Researcher: The target is the archaeal DNA-directed RNA polymerase subunit Rpo11: MAQLSLQYYFCIITTFIKDLFSKNNMLIEFLKDEKEEAKMKFPNENAIFANALKDELWSTKGVEIVTLDKRHPLVGNPELVVHGKEPRKLIKTAAQNLKKNVEEFEKAILKEI

The starting minibinder has 64 residues: QNYRQIRLSELSEENQRLIMDTIRYHMGDRDGEMDIYMPLLDGIRARILVERRDGRYFLIVYVN

The two are predicted to dock like this:
């Protein structure tokens, strides 16, 4: 049962992320955009993606600190902070790896069908 | 990367200060919830789940 619920969670997250990447029109606002720090505000409807990107950033080489401020669920949008050299490149790398992970999971699942 | 949950008091005093300083920097005086990934001293890496409610901090700390 724990294995089954993790599988459902991963499937839901991977499908959602794949759909977002294919549209390429997510409205993200940079509240801070500096040489070693970036702060992004995500629309509330993309909070699941922000959380997934947070986890992937922590596995991205060159990232020093990652924080996700969940903000007020009714009025606030989550804010993601990345510390590291050239944060826009770190974010891009993490997003690309996240997309790749979704694609690898899809291939693995299709072999089991 | 095999993270395990610990109490904040099990870390060195310097690592405890580093965690609390990072929390204060990002949260300020605001109540709320934050998820923090950060390095500690001596090659230790941490994840901190933070809730601040009525000015009190509630932490869950993981290290690897």

Where do they meet?

Modeller: The binder's first strand pairs with the target's backbone at Val66, Leu68 and Lys70. Alongside lie the target's helical Lys54, Asp55 and Trp58, and its loop from Arg71 to Pro73. The binder's helix reaches target Thr67 and His83. Structures and binding effects here are all computed from modelled interfaces, not measured.

Researcher: What happens with asparagine in place of Arg30, isoleucine in place of Glu33 and tyrosine in place of Met38?

Modeller: A large predicted loss, with no reliable docking. Asparagine cannot keep loop residue Arg30's salt bridge to target Asp69, which may contribute, but the three mutations cannot be separated.

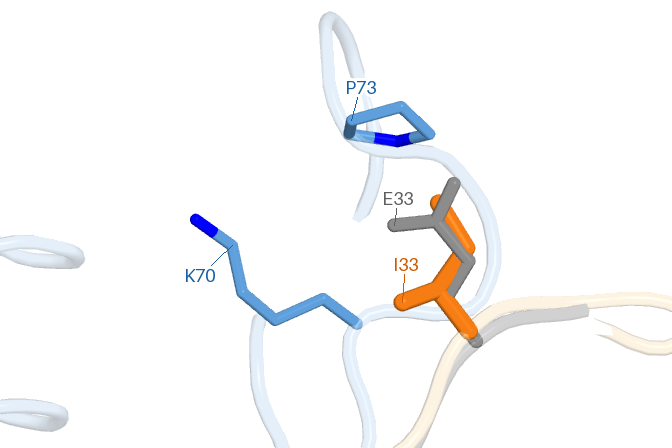
Isoleucine in place of Glu33 near target Lys70 and Pro73, with the old side chain gray, the new orange and target residues blue. Dashes in these pictures mark polar contacts in a single prediction; the text goes by what most predictions agree on, which may be fewer bonds.

Researcher: And histidine in place of Tyr25, glutamate in place of Asp35 and tyrosine in place of Arg45?

Modeller: That scores below the start. Glu35 keeps the salt bridge to target Lys54, but its longer side chain approaches the like-charged target Asp55. On the second strand, Tyr45 still rests against target Trp58 without arginine's hydrogen bond to that residue's backbone.

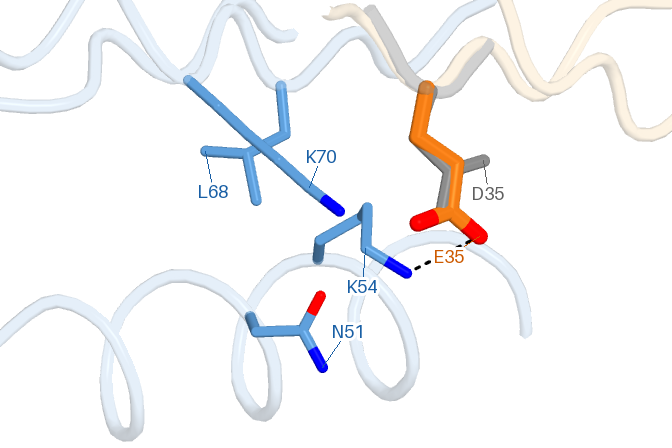
Glutamate in place of Asp35, with target Asn51, Lys54, Leu68 and Lys70.

Researcher: What about valine in place of Met34, isoleucine in place of Tyr37 and phenylalanine in place of Pro39?

Modeller: Inferior to the start by the score. Ile37 gives up tyrosine's contact with target Lys54 and hydrogen bond to Asp55, and the shorter Val34 leaves target Thr67. Phe39 adds a backbone hydrogen bond to target Glu64, apparently not enough to compensate.

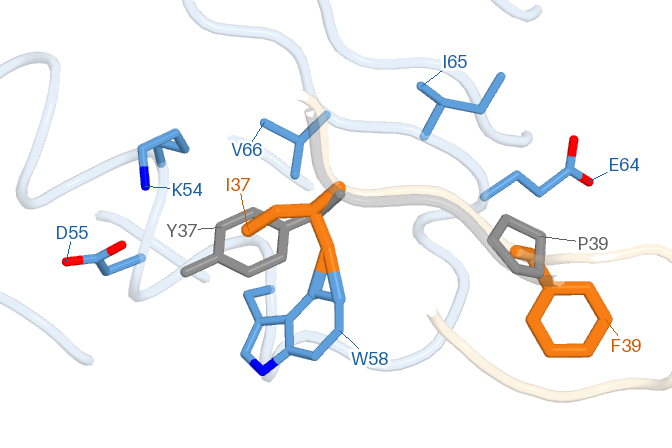
Isoleucine in place of Tyr37 and phenylalanine in place of Pro39, with target Lys54, Asp55, Trp58 and Glu64.

Researcher: Take arginine in place of Met34, histidine in place of Tyr37 and glutamine in place of Arg47.

Modeller: The set is predicted to be deleterious. Arg34 gains a salt bridge to target Asp69, His37 hydrogen-bonds to target Lys54 and Trp58, and Gln47 removes a positive charge near Lys54. Losing hydrogen bonds to target Asp55 and His83 may offset this, but the contacts give no clear explanation.

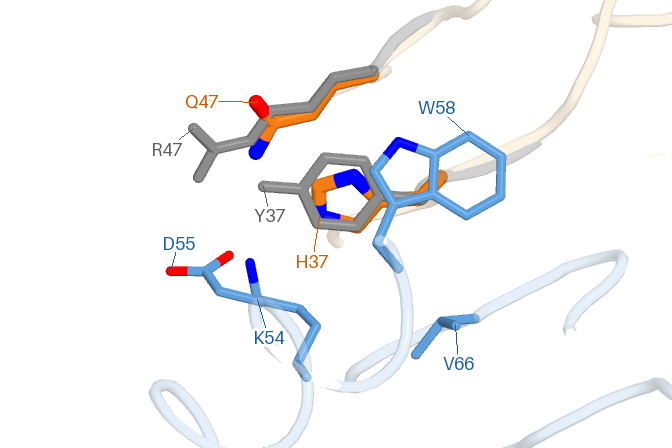
Histidine in place of Tyr37 and glutamine in place of Arg47, with target Lys54, Asp55 and Trp58.

Researcher: How about aspartate in place of Arg30, tyrosine in place of Ile36 and tryptophan in place of Tyr37?

Modeller: It scores far below the start, and its placement is uncertain. Asp30 would face target Asp69 with the same charge, while two enlarged side chains might crowd the strand pairing.

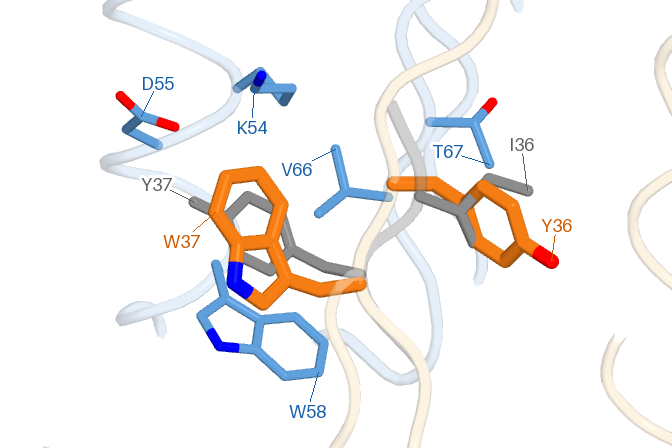
Tyrosine in place of Ile36 and tryptophan in place of Tyr37, with target Trp58, Val66 and Thr67.

Researcher: And aspartate in place of Glu33, aspartate in place of Tyr37 and threonine in place of Pro39?

Modeller: A predicted gain, making this the running best. Asp37 forms a salt bridge with target Lys54 and keeps contact with Trp58 and Val66, though it sits near Asp55. Unlike proline, Thr39 has a backbone NH, and it pairs with target Glu64. Asp33 retains the backbone bond to target Lys70, and binder Tyr25 now engages target Lys32 and Glu37. The new charge pair plausibly helps, but is not isolated.

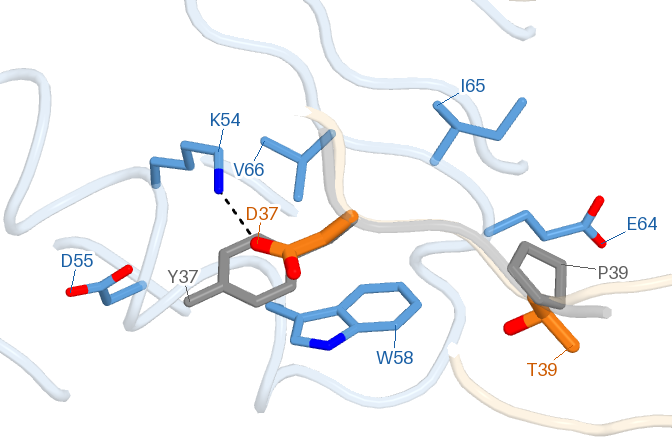
Aspartate in place of Tyr37 and threonine in place of Pro39, with target Lys54, Asp55, Trp58 and Glu64.

Researcher: From there, what about histidine in place of Tyr3, phenylalanine in place of Tyr25 and asparagine in place of Asp35?

Modeller: Predicted to be severely damaging. His3 loses the hydrogen bond to target Trp58. Phe25, lacking a hydroxyl, loses those to target Lys32 and Glu37. Neutral Asn35 still touches target Lys54 but cannot form a salt bridge.

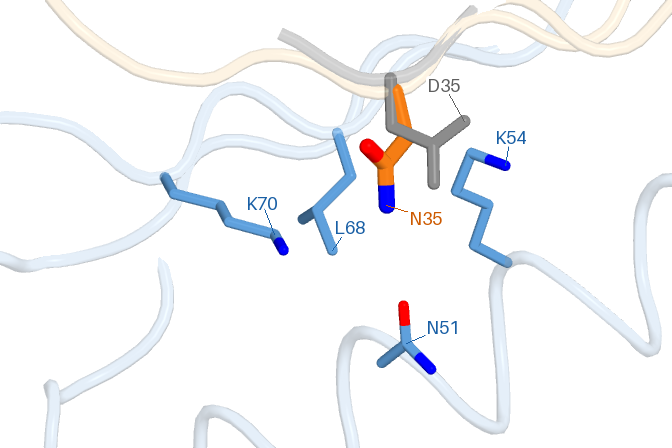
Asparagine in place of Asp35, with target Asn51, Lys54, Leu68 and Lys70.

Researcher: Or serine in place of Asp35, arginine in place of Ile36 and methionine in place of Ala46?

Modeller: Far inferior by the score, with no dependable binding position. Serine removes a charge partner for target Lys54, and arginine puts a long, charged chain where isoleucine lies against target Thr67. Either could be costly.

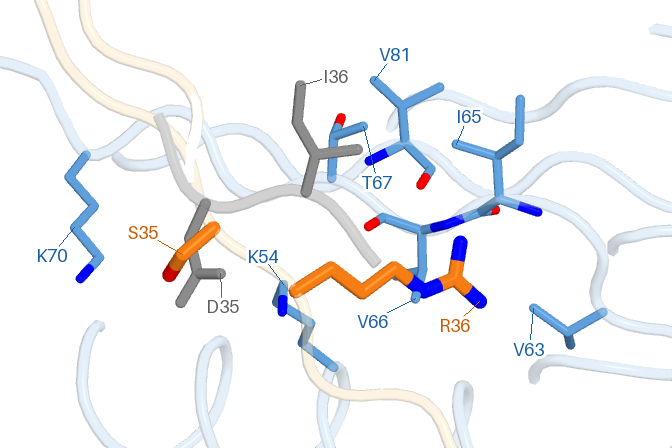
Serine in place of Asp35 and arginine in place of Ile36, overlaid on the earlier design's pose, with target Lys54, Ile65 and Thr67.

Researcher: What do tyrosine in place of Asp33 and leucine in place of Met34 do?

Modeller: They are predicted to be advantageous and join the running best. Tyr33 keeps the backbone bond to target Lys70 and adds packing against Pro73, a natural partner for an aromatic ring. Leu34 touches target Asp69 as methionine did, so the ring is the likelier contributor.

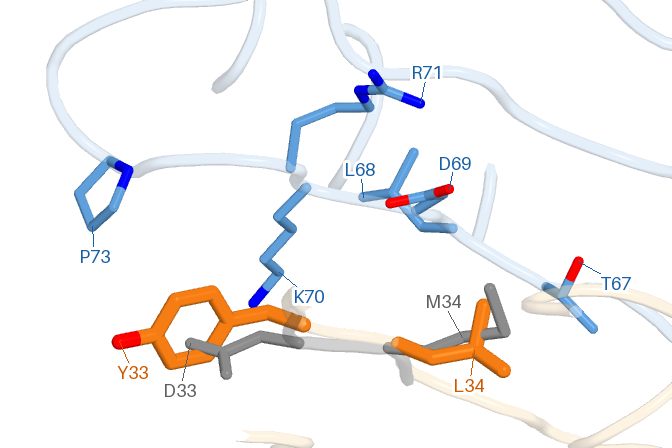
Tyrosine in place of Asp33 and leucine in place of Met34, with target Asp69, Lys70 and Pro73.

Researcher: Then arginine in place of Tyr33 and threonine in place of Ile36?

Modeller: A heavy predicted loss, and the docking becomes unreliable. Arginine trades the ring for a positive charge near target Lys70, while threonine offers target Thr67 less nonpolar surface. Both may matter.

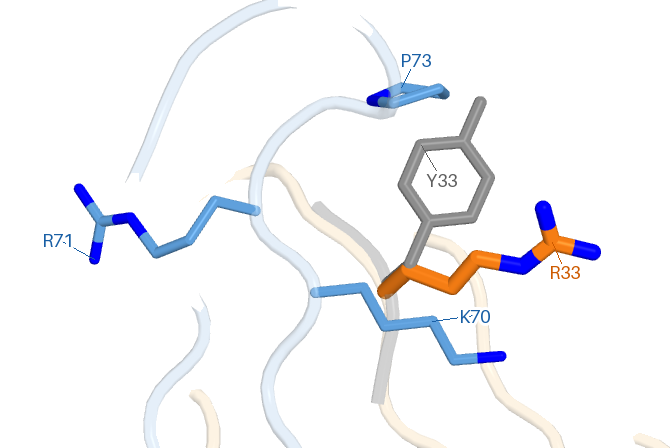
Arginine in place of Tyr33, overlaid on the earlier design's pose, with target Lys70, Arg71 and Pro73.

Researcher: How do leucine in place of Arg30, alanine in place of Gly32 and serine in place of Ala46 fare?

Modeller: Together they score below the running best. Leu30 removes a like charge near target Arg71, but also the packing there and the salt bridge to Asp69, probably a poor trade. Ala32 and Ser46 only graze the target.

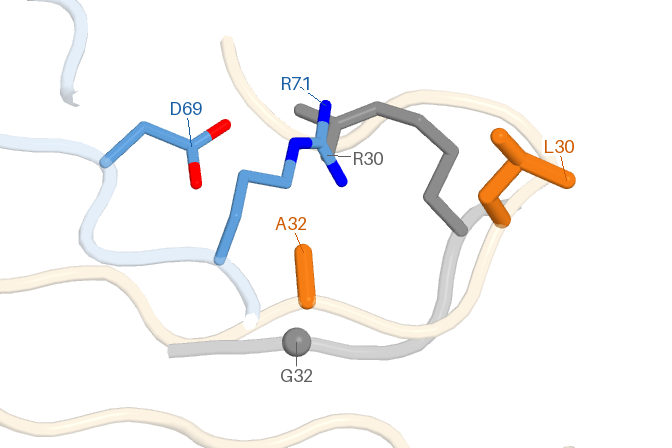
Leucine in place of Arg30 and alanine in place of Gly32, with target Asp69 and Arg71.

Researcher: What about valine in place of each of Ile6, Thr22 and Ile48?

Modeller: That scores above the running best and replaces it. Val22, in the helix, just brushes target Ile65, and the other two make no consistent target contact. Elsewhere, binder Tyr25 gains packing with target His83, Tyr33 with target His72, and Leu34 with target Thr67. The binder may sit slightly differently, but direct contacts do not explain the gain.

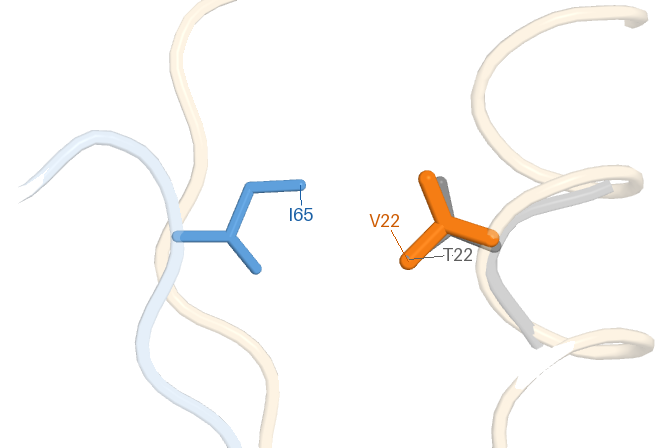
Valine in place of Thr22, with target Ile65.

Researcher: And threonine in place of Val22, proline in place of Tyr25 and lysine in place of Arg45?

Modeller: Inferior by the score. Thr22 does contact target Ile65, but Pro25 abandons target Lys32, Glu37 and His83 and may distort the helix. Binder His26 loses its hydrogen bond to His83, and Lys45 lacks arginine's bond to the target Trp58 backbone.

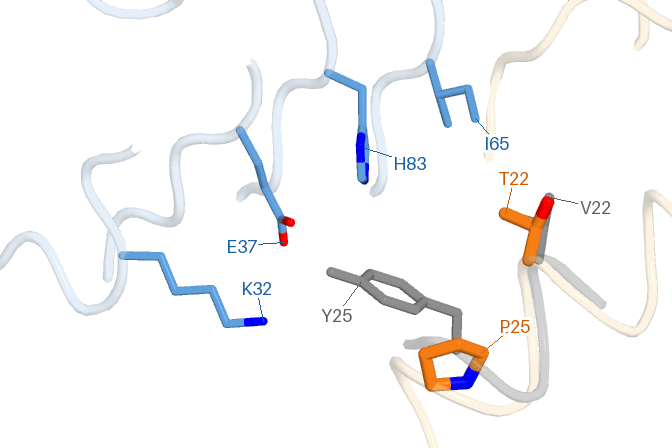
Threonine in place of Val22 and proline in place of Tyr25, with target Lys32, Glu37, Ile65 and His83.

Researcher: Consider proline in place of His26, arginine in place of Tyr33 and leucine in place of Asp37.

Modeller: That is predicted to be strongly deleterious. Pro26 gives up histidine's packing against target Thr67 and Val81 and its bond to His83. Arg33 bonds to the target Arg71 backbone, but leaves His72 and Pro73 and brings like charge near Lys70. Leu37 forfeits the salt bridge to target Lys54.

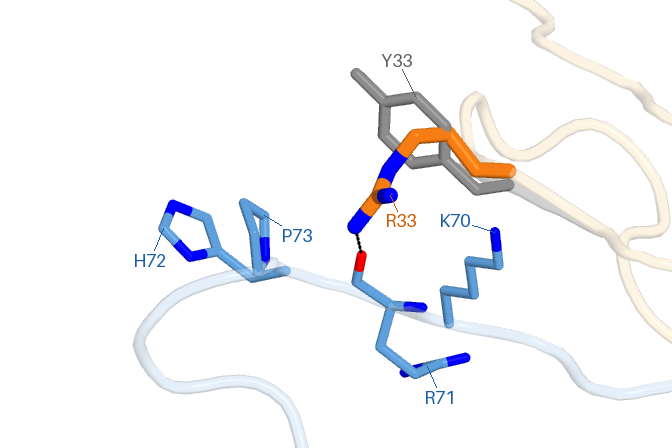
Arginine in place of Tyr33, with target Lys70, Arg71, His72 and Pro73.

Researcher: What of serine in place of Gly32, lysine in place of Ile36 and histidine in place of Arg45?

Modeller: The variant scores far below the running best and has no trustworthy docked position. Every variant replacing Ile36 shares that problem, suggesting that its branched, nonpolar side chain matters against target Thr67, although it never changes alone.

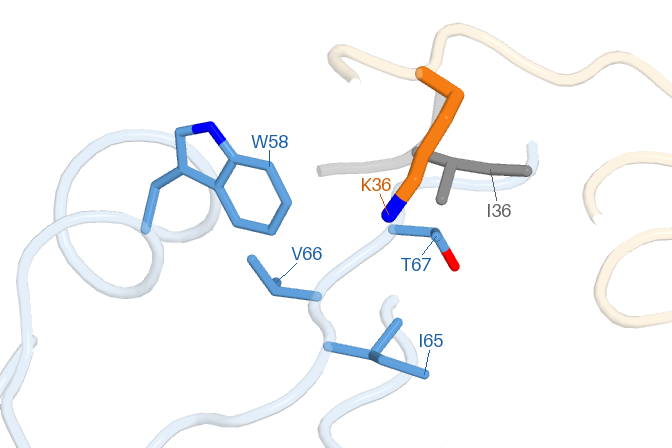
Lysine in place of Ile36, with target Trp58, Ile65, Val66 and Thr67.

Researcher: And glutamine in place of Gly32, leucine in place of Tyr33 and isoleucine in place of Arg45?

Modeller: A large predicted loss. Gln32 adds a hydrogen bond to target Asp69, but Leu33 falls short of target His72 and Pro73, and Ile45 touches target Trp58 without bonding to its backbone.

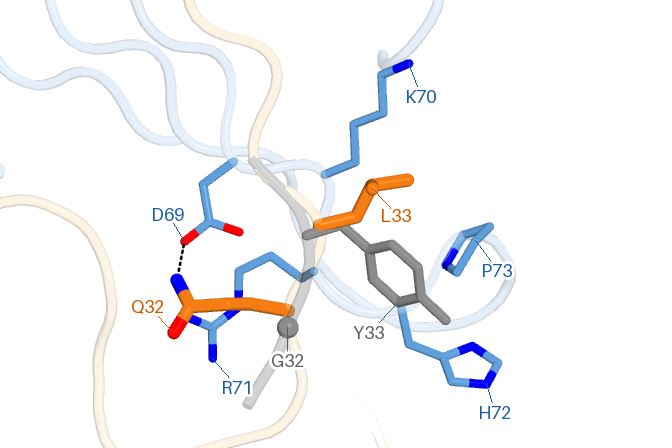
Glutamine in place of Gly32 and leucine in place of Tyr33, with target Asp69, Lys70, His72 and Pro73.

Researcher: How about phenylalanine in place of Tyr33, glutamate in place of Thr39 and glutamate in place of Arg45?

Modeller: Predicted to be damaging. Phe33 holds target Lys70 and Pro73 but loses His72. Glu39, like threonine in the running best, hardly meets the target. Glu45 also misses the target Trp58 backbone, which may prefer arginine's long reach and hydrogen-bond donors.

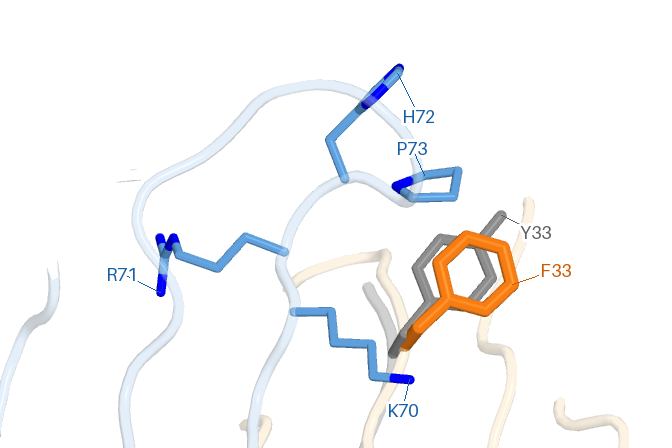
Phenylalanine in place of Tyr33, with target Lys70, Arg71, His72 and Pro73.

Researcher: Take lysine in place of Tyr25, isoleucine in place of Leu34 and tryptophan in place of Thr39.

Modeller: Far inferior by the score. Lys25 exchanges tyrosine's hydrogen bonds and packing for a salt bridge to target Glu37, while Ile34 keeps leucine's partners. Trp39 adds contacts with target Trp58, Val63 and Glu64, but its bulk may shift the binder: Tyr33 leaves target His72 and Pro73, and Arg45 loses its hydrogen bond.

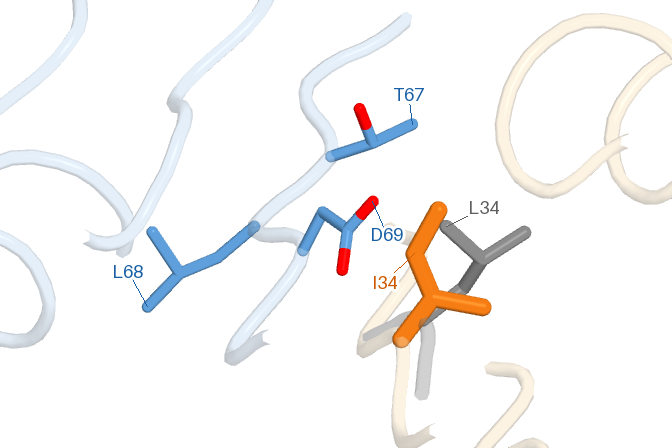
Isoleucine in place of Leu34, with target Thr67, Leu68 and Asp69.

Researcher: And glutamate in place of Tyr25 with lysine in place of Arg30?

Modeller: The pair scores far below the running best. Glu25 swaps tyrosine's contacts for a like charge beside target Glu37. Lys30 remains near the positive target Arg71 without the compensating salt bridge to Asp69.

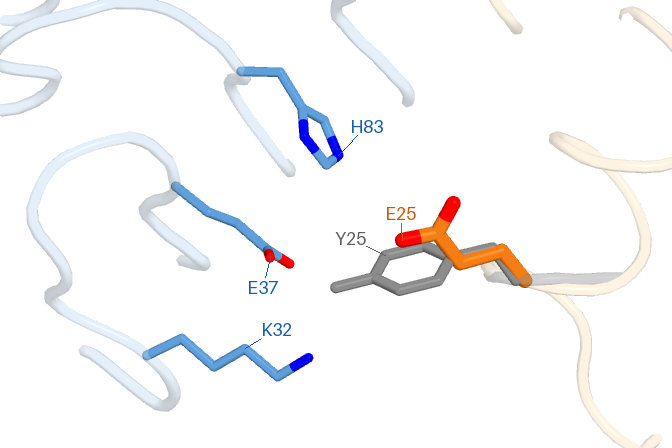
Glutamate in place of Tyr25, with target Lys32, Glu37 and His83.

Researcher: Which design is best overall?

Modeller: The one carrying Val6, Val22, Tyr33, Leu34, Asp37, Thr39 and Val48. It scores far above the start, with a confidently predicted interface: QNYRQVRLSELSEENQRLIMDVIRYHMGDRDGYLDIDMTLLDGIRARVLVERRDGRYFLIVYVN

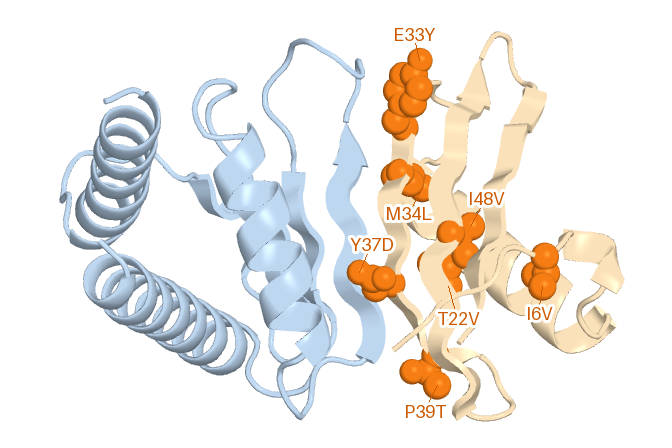
The final complex, target pale blue and binder pale orange, with side chains that differ from the start as orange spheres.

Researcher: What does this target want from a binder?

Modeller: With the caution that mutations always come in groups, the predictions favor a strand paired to target Val66, Leu68 and Lys70. Along it, they favor tyrosine at binder position 33 against target His72 and Pro73, nonpolar Leu34 and Ile36 against target Thr67, and short acidic side chains at 35 and 37 for target Lys54.

Around that strand, they favor binder Tyr25, with both ring and hydroxyl, for target Lys32, Glu37 and His83, and binder His26 for target Thr67, Val81 and His83. Binder Arg30 serves target Asp69, while Tyr3 and Arg45 hydrogen-bond to target Trp58.

They argue against replacing Ile36 or either arginine, neutralizing the two aspartates, or putting proline in the helix. They also disfavor positive charge at binder position 33, negative charge at 25, and bulky rings at 39.